The starting design is an antibody Fv that sits against the strands and neighbouring loops of its target, a PadR N-terminal domain-containing transcription regulator from Actinomycetes.

Target: MYRMVPTSDIVLTQLRKGVVEYCVLACLRSGPAYGLELAERLGSDSSLLTSEGTLYPLLSRVRQQGWVTTTQVPSAVGPPRRYYEITDEGRAALETFLATWSRFTTDVRTTLES

Starting design: VH: QVQLQESGPGLVKPSETLSLTCTVSGFSVSTAFLHWVRQAPGKGLEWLGVIVLGGNTFYNTPFTSRLTISVDTSKNQFSLKLSSVTAADTAVYYCARMLNKALAHWGQGTLVTVSS VL: EIVLTQSPDFQSVTPKEKVTITCRASQSIGKNLHWYQQKPDQSPKLLIKHASTLVSGIPSRFSGSGSGTDFTLTINSLEAEDAATYYCQQFDGGLLTFGQGTKLEIK

A model of the two together, with the target as the first chain:
């Protein structure tokens, strides 16, 4: 057990808790998106997700909270594609988060640099 | 502000093609599910079809052989073509923007009369 | 295809009374049922989304309820300006259907 010095992956897992769902909302702020597009923006293009396997449980939680809606759109050549769209409640949740985050990150930075 | 406005000829001859354009502002046609709906005089609302993200279209069953919906992203417009029209196609035609499965924004509607 | 059936087709009502309009879906649609008001010579206007959520700017005398197959639009204390035709609507990701409409008139 290496509890004396955590790996970068362990720290990132801890830092993502409570934040990544709002990053999903931010991705949807400008319009709806299919799940594959979200997986690329949050995973392939950033360190916010470790795998696609963490995205869909997260989307399920966000939908259950009423912050996004989903629609399955038929596809000619494969399974239906699911698109996600932010709700008014989701926009309000994101606004609250952004305001709170600004103060929180300032306090964290000040503390870490002292 | 979100706005949708239908335009096109108000009179179409039988057997010809009805062609309408919806010009939108306040959002991009590429970011929305966009619908056409019509209403014959004194009748209820009749859904015609939708164009969804990525350009796929779905049409109400009676119209699958006659209806084409398309987008022009450069003009921020989407359009309707209904071929082989008859007097039964006389109606007010509406374009509409869908948000979260509801038709939240509507155009004013335009009357199209099919007559000789 | 999901069929929506409204009841009644027509209702003549007295101002200040409570009005109830129903919409029945041919199969379960969860809460994906939306209500519209259309006054003569006007475009439809969204009143209620997702069965029960009142749209911003719509008077609080309007309310919606239901889930699954049975849905209700209620107007508490009807006003003269509420004389209109009301429609329910669903969308399943590919196909959209409307109810046939319910016309309300003032006695």
């Amino acid at each position: 057990m290496y509890r004396m010095v955590p790996t970068s992956d362990i720290v990132l897992t801890q830092l993502r808790k409570g934040v990544v769902e709002y990053c999903v909302l931010a991705c949807l702020r400008s319009g709806p998106a299919y799940g594959l597009e979200l997986a690329e923006r949050l995973g392939s293009d950033s360190s916010l997700l470790t795998s696609e396997g963490t995205l869909y449980p997260l989307l399920s939680r966000v939908r259950q909270q009423g912050w996004v809606t989903t629609t399955q759109v038929p596809s000619a050549v494969g399974p239906p594609r699911r698109y996600y769209e932010i709700t008014d409640e989701g926009r309000a949740a994101l606004e609250t988060f952004l305001a709170t985050w600004s103060r929180f990150t300032t306090d964290v930075r000040t503390t870490l640099e002292s | 502000q979100v706005q949708l406005q239908e335009s096109g000829p108000g009179l179409v001859k039988p057997s010809e093609t009805l062609s309408l354009t919806c010009t939108v502002s306040g959002f991009s046609v590429s970011t929305a599910f966009l619908h056409w709906v019509r209403q014959a005089p004194g009748k209820g609302l009749e859904w015609l079809g939708v164009i969804v993200l990525g350009g796929n279209t779905f049409y109400n069953t009676p119209f699958t052989s006659r209806l084409t919906i398309s987008v022009d992203t450069s003009k921020n417009q989407f359009s309707l073509k209904l071929s082989s029209v008859t007097a039964a196609d006389t109606a007010v035609y509406y374009c509409a923007r869908m948000l979260n499965k509801a038709l939240a924004h509507w155009g004013q509607g335009t009357l199209v009369t099919v007559s000789s | 295809e999901i069929v929506l059936t409204q009841s009644p087709d027509f209702q003549s009502v007295t101002p200040k009374e409570k009005v109830t309009i129903t919409c029945r879906a041919s199969q379960s649609i969860g809460k994906n049922l939306h209500w519209y008001q259309q006054k003569p010579d006007q475009s439809p206007k969204l009143l209620i989304k997702h069965a029960s959520t009142l749209v911003s700017g719509i008077p609080s005398r309007f309310s919606g309820s239901g889930s699954g197959t049975d849905f209700t639009l209620t107007i508490n204390s009807l006003e003269a300006e509420d004389a209109a035709t009301y429609y329910c609507q669903q969308f399943d990701g590919g196909l959209l259907t409307f109810g046939q409409g319910t016309k309300l008139e003032i006695k």

Every structure and outcome here is computed, and none is measured. Numbering runs sequentially along each chain, and binder residues are marked VH or VL.

VH Phe33, VH Phe58 and VL Phe91 cover a target patch made of Thr71, Val73, Pro74 and Tyr83, while VH Leu53 lies against target Pro32 and Tyr34. In CDR-H3, VH Asn100 and Lys101 hydrogen-bond to the target's strands. VL Lys49, in the framework, forms a salt bridge with target Asp88.

With VH K101Y, is predicted binding tightened or loosened?

Result: Loosened greatly, by the look of the model. VH Lys101 hydrogen-bonds to the backbone of target Thr70 and rests on Thr71. With tyrosine, no reliable bound arrangement emerges, perhaps because a rigid ring fits poorly where a flexible chain lay.

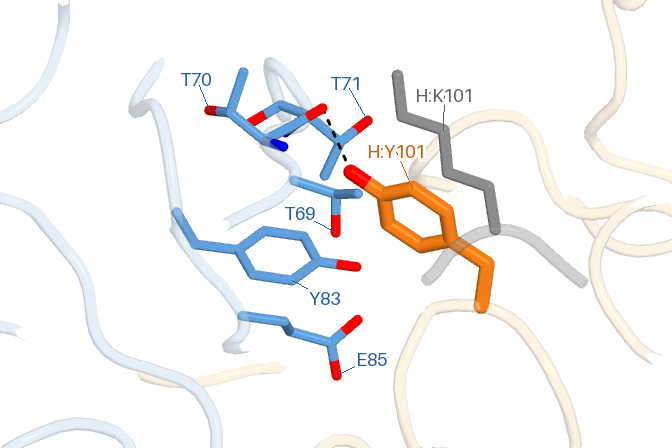
VH K101Y is shown with the old side chain in gray, the new one in orange and target residues, including Thr70 and Thr71, in blue. The close-ups each come from a single predicted structure, whose polar contacts are dashed; the text goes by what most predictions agree on, which may be fewer bonds.

Can the VL F91L variant out-bind the starting design?

Result: No, it is predicted to fall far short. VL Phe91, in CDR-L3, presses on target Thr71, and the leucine variant cannot be placed with confidence. The broad ring may cover this threonine better than a smaller, branched chain does.

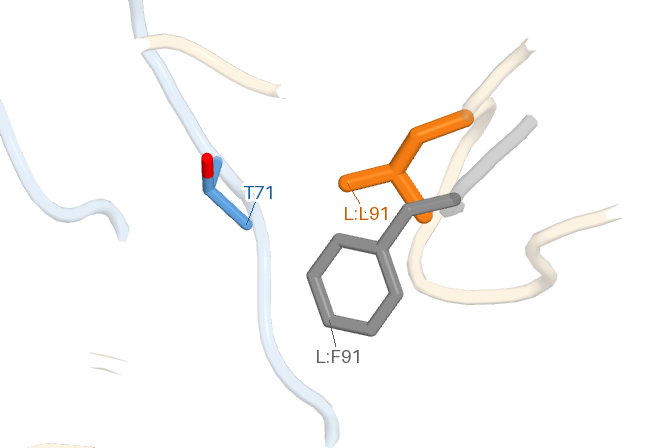
VL F91L is shown beside target Thr71.

Which direction does predicted binding move with VL G93M?

Result: Sharply upward. Glycine at this CDR-L3 position only grazes the target. Methionine lies against target Gln72, Pro74 and Pro80, and its backbone hydrogen-bonds to that of Gln72. Covering the nonpolar proline rings probably supplies much of the gain. Meanwhile, VH Leu53 moves its backbone hydrogen bond from target Tyr34 to Tyr83. This becomes the best design so far, the base for further variants until one beats it.

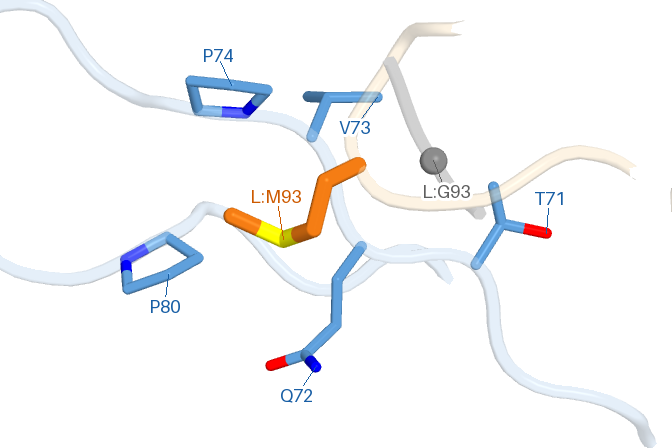
VL G93M is shown with target Gln72, Pro74 and Pro80.

Does the VL G94A variant gain or lose affinity compared with the best design so far?

Result: Neither; predicted affinity is about the same. Alanine, like glycine, merely brushes target Gln72, Val73 and Pro74 from CDR-L3. VL Met93 loses its backbone hydrogen bond while VH Phe33 and Leu53 add some packing. The mutation is not kept.

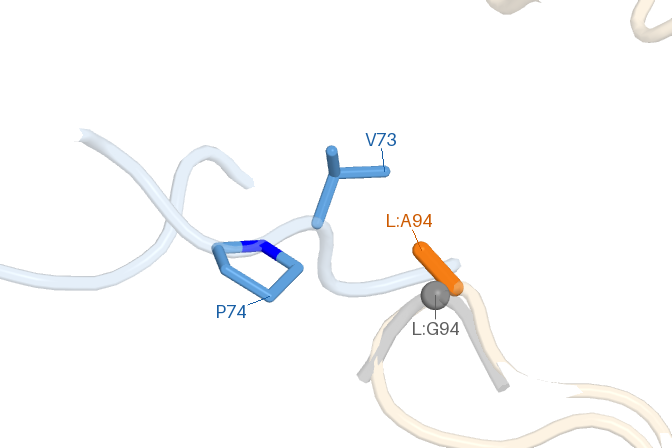
VL G94A is shown near target Val73 and Pro74.

What is your best estimate: does VH F33R + VH N100D strengthen, weaken or preserve binding?

Result: Weakens it severely, by this estimate. VH Phe33, in CDR-H1, rests on target Thr71 and Tyr83, and VH Asn100 hydrogen-bonds to target Thr69, Glu85 and Ile86. The variant has no dependable binding mode. Replacing a packed ring with a charge could be responsible, as could placing an acid beside target Glu85.

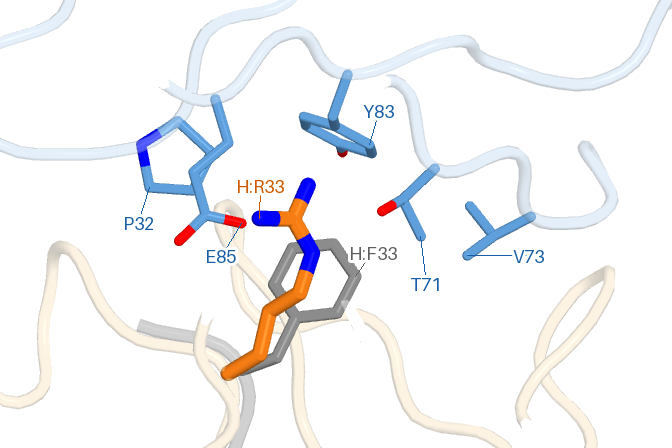
VH F33R is overlaid on the earlier design's pose, with target Thr71, Val73 and Tyr83.

With VH F58S + VH K101N + VL K49S + VL G94Q, is binding tightened or loosened?

Result: Much loosened, according to the prediction. The mutations remove the CDR-H2 ring on target Val73 and Pro74, the lysine on Thr71 and the lysine paired with Asp88, while adding bulk at VL 94. No convincing complex forms, and the blame cannot be divided among them.

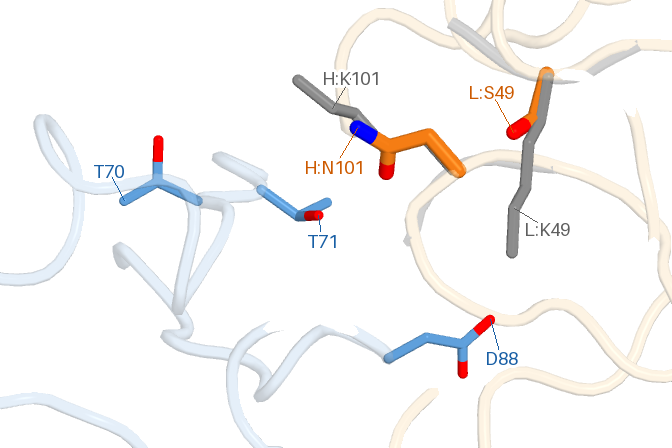
VH K101N and VL K49S are overlaid on the earlier design's pose, with target Thr70, Thr71 and Asp88.

Can VH L99Q + VH K101H + VL F91I + VL M93L out-bind the best design so far?

Result: No, its computed binding falls far short. VH 99, in CDR-H3, stays marginal, and VH His101 hydrogen-bonds to target Thr70 and Thr71. VL Leu93 keeps the methionine's packing partners but loses the backbone bond, and VL Ile91 makes no lasting contact. That echoes VL F91L, suggesting that the missing ring contributes.

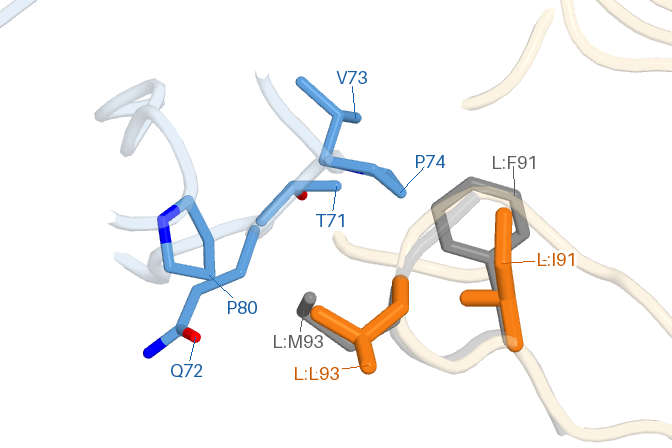
VL M93L and VL F91I are shown with target Thr71, Gln72, Pro74 and Pro80.

Which direction does binding move with VH L53Y + VH F58M + VH N100L + VL M93Q?

Result: Downward, in the model. VH Tyr53, in CDR-H2, gains a hydrogen bond to target Glu37, but VH Met58 and VL Gln93 hardly reach the patch around target Pro74. VH Leu100 gives up bonds to target Thr69 and Ile86 and leans on Glu85 and Thr87. The thinner cover around Pro74 plausibly outweighs the gains.

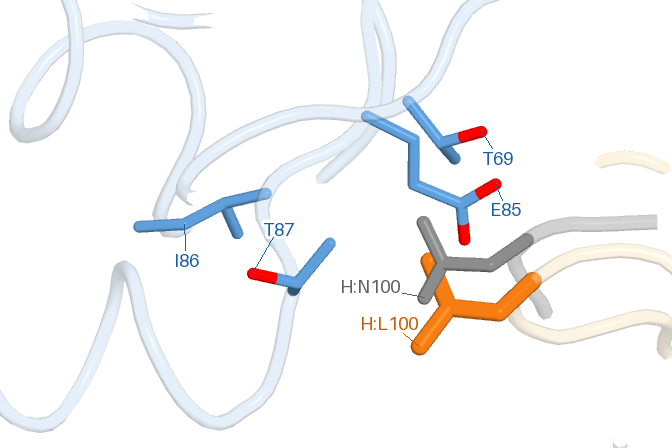
VH N100L is shown with target Thr69, Glu85, Ile86 and Thr87.

Does the VH V52T variant gain or lose affinity?

Result: Neither; modelled affinity is essentially conserved. Valine and threonine are similar in shape, and both only skim target Val73 and Tyr83 from CDR-H2, so the hydroxyl apparently has little to do. Valine stays.

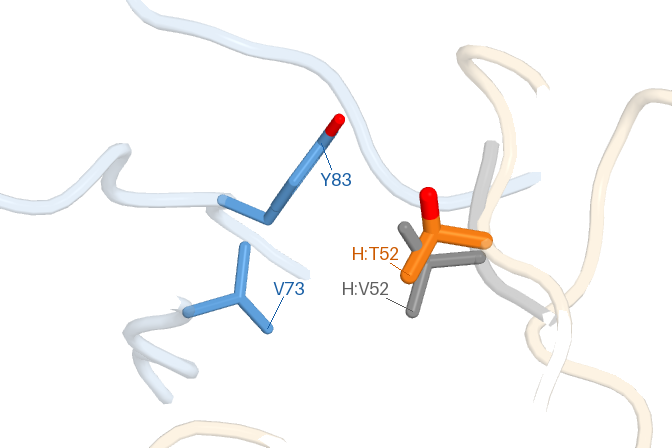
VH V52T is shown near target Val73 and Tyr83.

Would you estimate that VH V52L + VH F58L + VH N100L + VL G94D strengthens, weakens or preserves binding?

Result: Weakens it greatly, by this estimate. The ring on target Val73 and Pro74 goes, as does the amide beside target Thr69, and two peripheral residues grow. The variant's placement is too uncertain to show which change matters most.

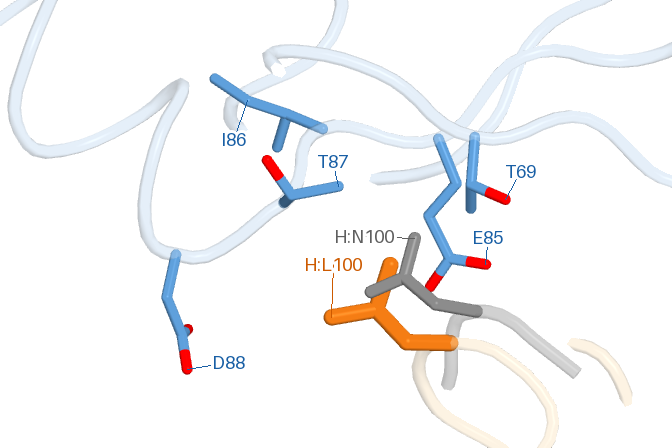
VH N100L is shown among target Thr69, Glu85, Thr87 and Asp88.

With VH T31R + VH N100T, is predicted binding tightened or loosened?

Result: Tightened, by the look of it. VH Thr31, in CDR-H1, scarcely meets the target, whereas arginine reaches target Gly31 and forms a salt bridge with Glu37, despite the like charge of nearby Arg41. VH Thr100 keeps the packing on target Thr69 and Glu85 and the backbone bond to Glu85, but loses the asparagine's other hydrogen bonds. VH Lys101 and VL Met93 also lose theirs. The arginine's reach may explain the gain, though neither mutation is tested alone. Both are carried forward.

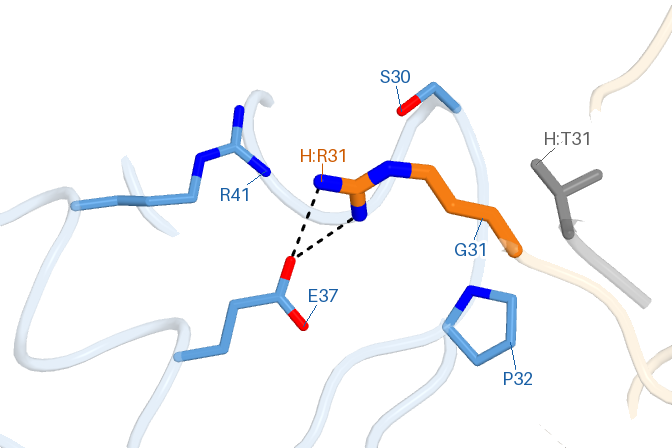
VH T31R is shown with target Gly31, Glu37 and Arg41.

Can VH L99A + VL G94Q out-bind the best design so far?

Result: No, it is expected to fall far short. VH Leu99 only grazes target Glu85, and VL Gly94 is just as marginal near target Pro74, yet the variant finds no trustworthy position on the target. The contacts do not explain so large a loss.

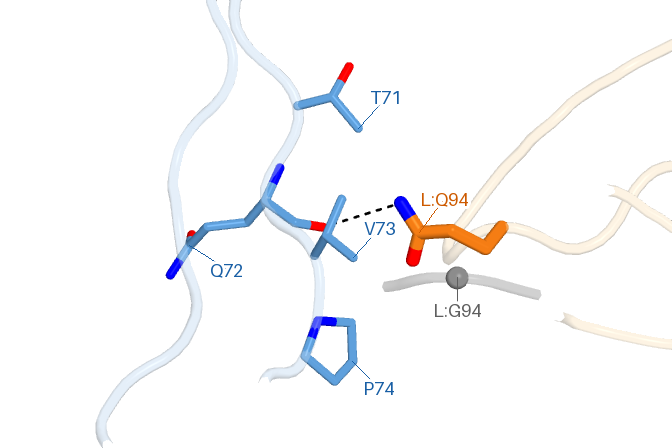
VL G94Q is shown with target Gln72, Val73 and Pro74.

Which direction does predicted binding move with VH L53I + VH M98L?

Result: Downward. VH Ile53 retains the leucine's contacts with target Pro32 and Tyr83, and VH 98, in CDR-H3, has little contact before or after. VH Phe33 shifts from target Thr71 to Val73, but nothing here clearly accounts for the decline.

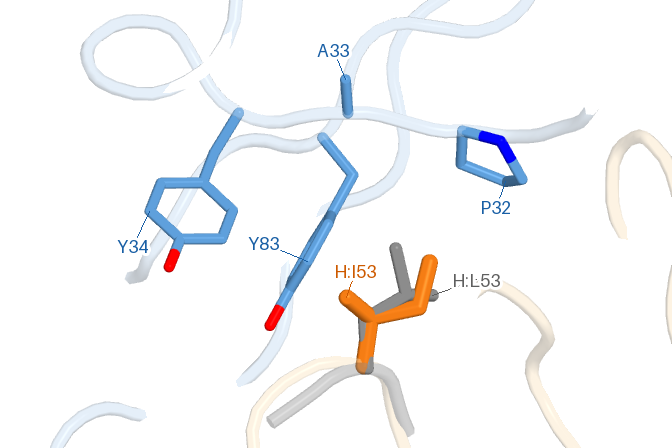
VH L53I is shown with target Pro32, Tyr34 and Tyr83.

Does the VH L53Q + VL M93G variant gain or lose affinity?

Result: It loses predicted affinity. VH Gln53 stays on target Tyr83 and adds hydrogen bonds to Glu37 and the Pro32 backbone. Glycine at VL 93, however, surrenders the packing on target Gln72, Val73, Pro74 and Pro80. Since VL G93M helps so much alone, its reversal is the likelier cause.

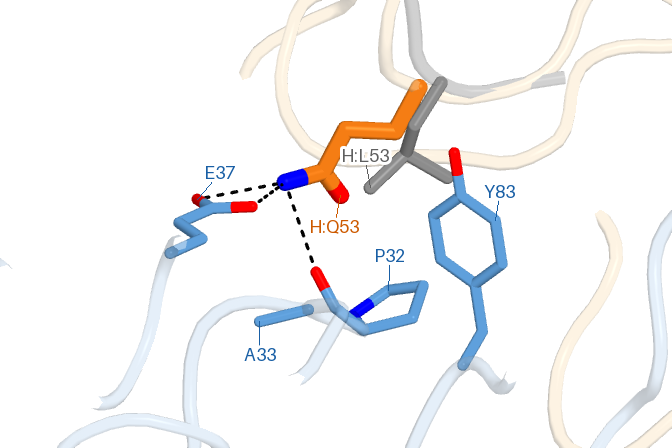
VH L53Q is shown with target Pro32, Glu37 and Tyr83.

By your best estimate, does VH L53N + VH N56Q + VH T100I + VL L95T strengthen, weaken or preserve binding?

Result: Strengthens it, by this estimate. VH Asn53 trades the leucine's contacts for hydrogen bonds to target Glu37 and the Pro32 backbone. Also in CDR-H2, VH Gln56 bonds to the backbone of target Pro74, where the shorter asparagine has no stable contact. VH Ile100 extends its packing to target Thr87, while VL 95, in CDR-L3, stays out of the interface. VH Arg31 and Val52 gain packing too. The benefit may be shared, and all four mutations are kept.

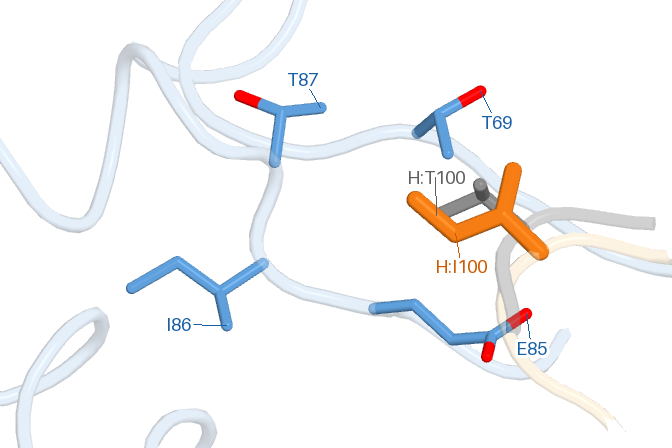
VH T100I is shown with target Thr69, Glu85 and Thr87.

With VH A32Y + VH F33Q, is binding tightened or loosened?

Result: Drastically loosened, by the look of the model. VH Ala32 sits lightly by target Pro32, and VH Phe33 spans target Pro32, Thr71 and Tyr83. No credible complex is found after the change. Crowding by tyrosine in CDR-H1, loss of the phenylalanine ring, or both could be the reason.

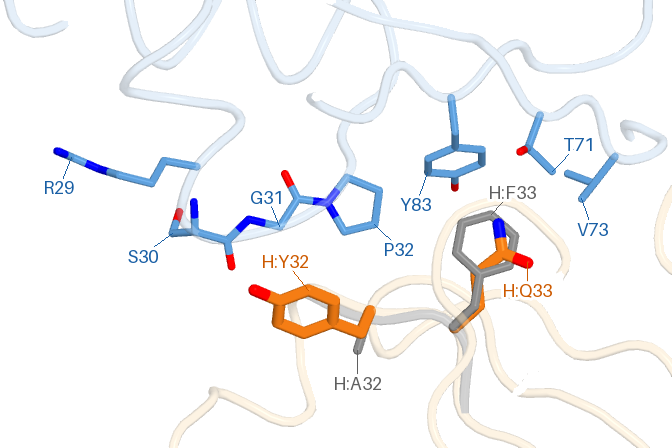
VH A32Y and VH F33Q are overlaid on the earlier design's pose, with target Pro32, Thr71 and Tyr83.

Can VH R31K + VH F33L + VH I100M + VL F91L out-bind the best design so far?

Result: No, the prediction puts it far behind. Each swap looks conservative, but together they remove both rings on target Thr71, the arginine by target Ser30 and the branched chain on target Glu85. The bound arrangement becomes uncertain. VL F91L is very damaging alone, so it may be enough to explain this.

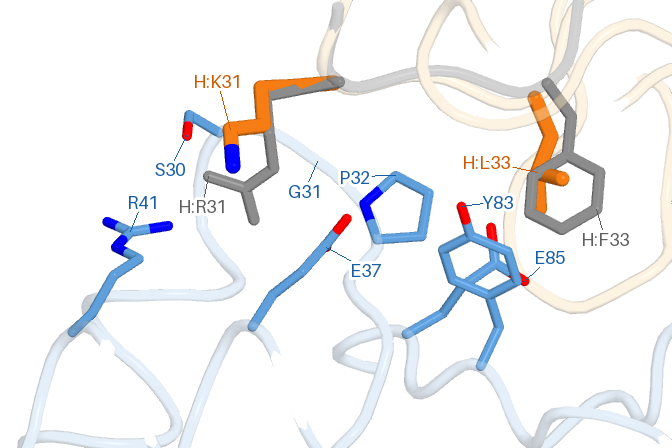
VH R31K and VH F33L are shown with target Ser30, Pro32, Arg41 and Tyr83.

Which direction does binding move with VH R31K + VL G94D?

Result: Downward, as computed. In the best design so far, VH Arg31 hydrogen-bonds to target Ser30 and the backbones of Cys27, Gly31 and Pro32. Lysine holds on to Ser30 alone and still sits near the like charge of target Arg41, suggesting that arginine's forked head offers more than charge. VL Asp94 gains contact with target Pro74, but VL Phe91 and Met93 lose some packing and VH Asn53 loses its bond to target Glu37. Either mutation could contribute.

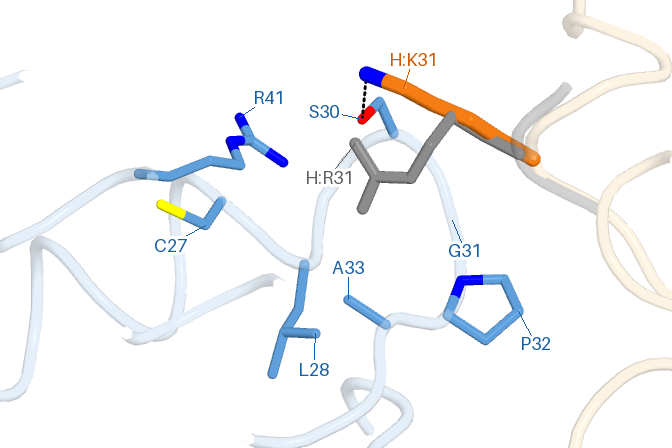
VH R31K is shown with target Cys27, Ser30, Gly31, Pro32 and Arg41.

The best design overall carries VH T31R + VH L53N + VH N56Q + VH N100I + VL G93M + VL L95T. Its interface is confidently modelled, and it is predicted to bind far better than the start.

Final design: VH: QVQLQESGPGLVKPSETLSLTCTVSGFSVSRAFLHWVRQAPGKGLEWLGVIVNGGQTFYNTPFTSRLTISVDTSKNQFSLKLSSVTAADTAVYYCARMLIKALAHWGQGTLVTVSS VL: EIVLTQSPDFQSVTPKEKVTITCRASQSIGKNLHWYQQKPDQSPKLLIKHASTLVSGIPSRFSGSGSGTDFTLTINSLEAEDAATYYCQQFDMGTLTFGQGTKLEIK

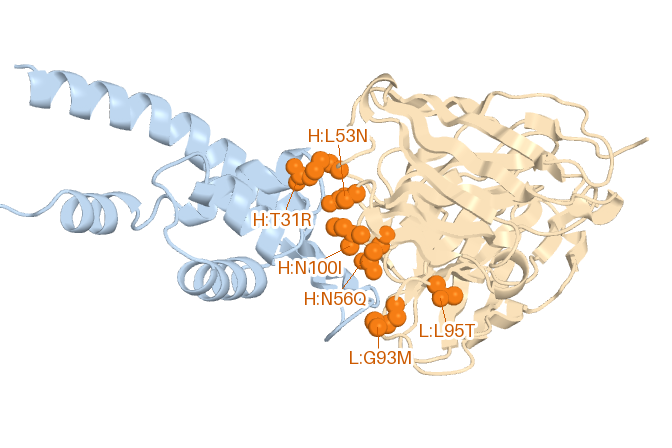
The whole final complex is shown with the target in pale blue, the binder in pale orange and the side chains that differ from the start as orange spheres.

What, then, does this target want from a binder? The predictions favor broad nonpolar cover over its Thr71, Val73, Pro74, Pro80 and Tyr83. The clearest evidence, from single mutations, supports phenylalanine at VL 91 and methionine at VL 93, along with lysine over tyrosine at VH 101. Combined mutations also point to keeping the phenylalanines at VH 33 and VH 58.

Around that patch, again on evidence from combinations, the predictions favor hydrogen-bond donors: arginine at VH 31 for the target backbone around Gly31, asparagine at VH 53 for target Pro32 and Glu37, and glutamine at VH 56 for the backbone of target Pro74. VH 100 need not be polar, since isoleucine lies on target Thr69, Glu85 and Thr87 while keeping its backbone hydrogen bond.

The predictions disfavor trading the interface rings for smaller or polar side chains, or stripping VL 93 of its nonpolar reach. Modest changes at the edge, such as VH V52T or VL G94A, are tolerated. Glutamine or aspartate at VL 94 and replacements of VH Leu99 appear only in losing combinations, so even lightly contacting positions deserve caution.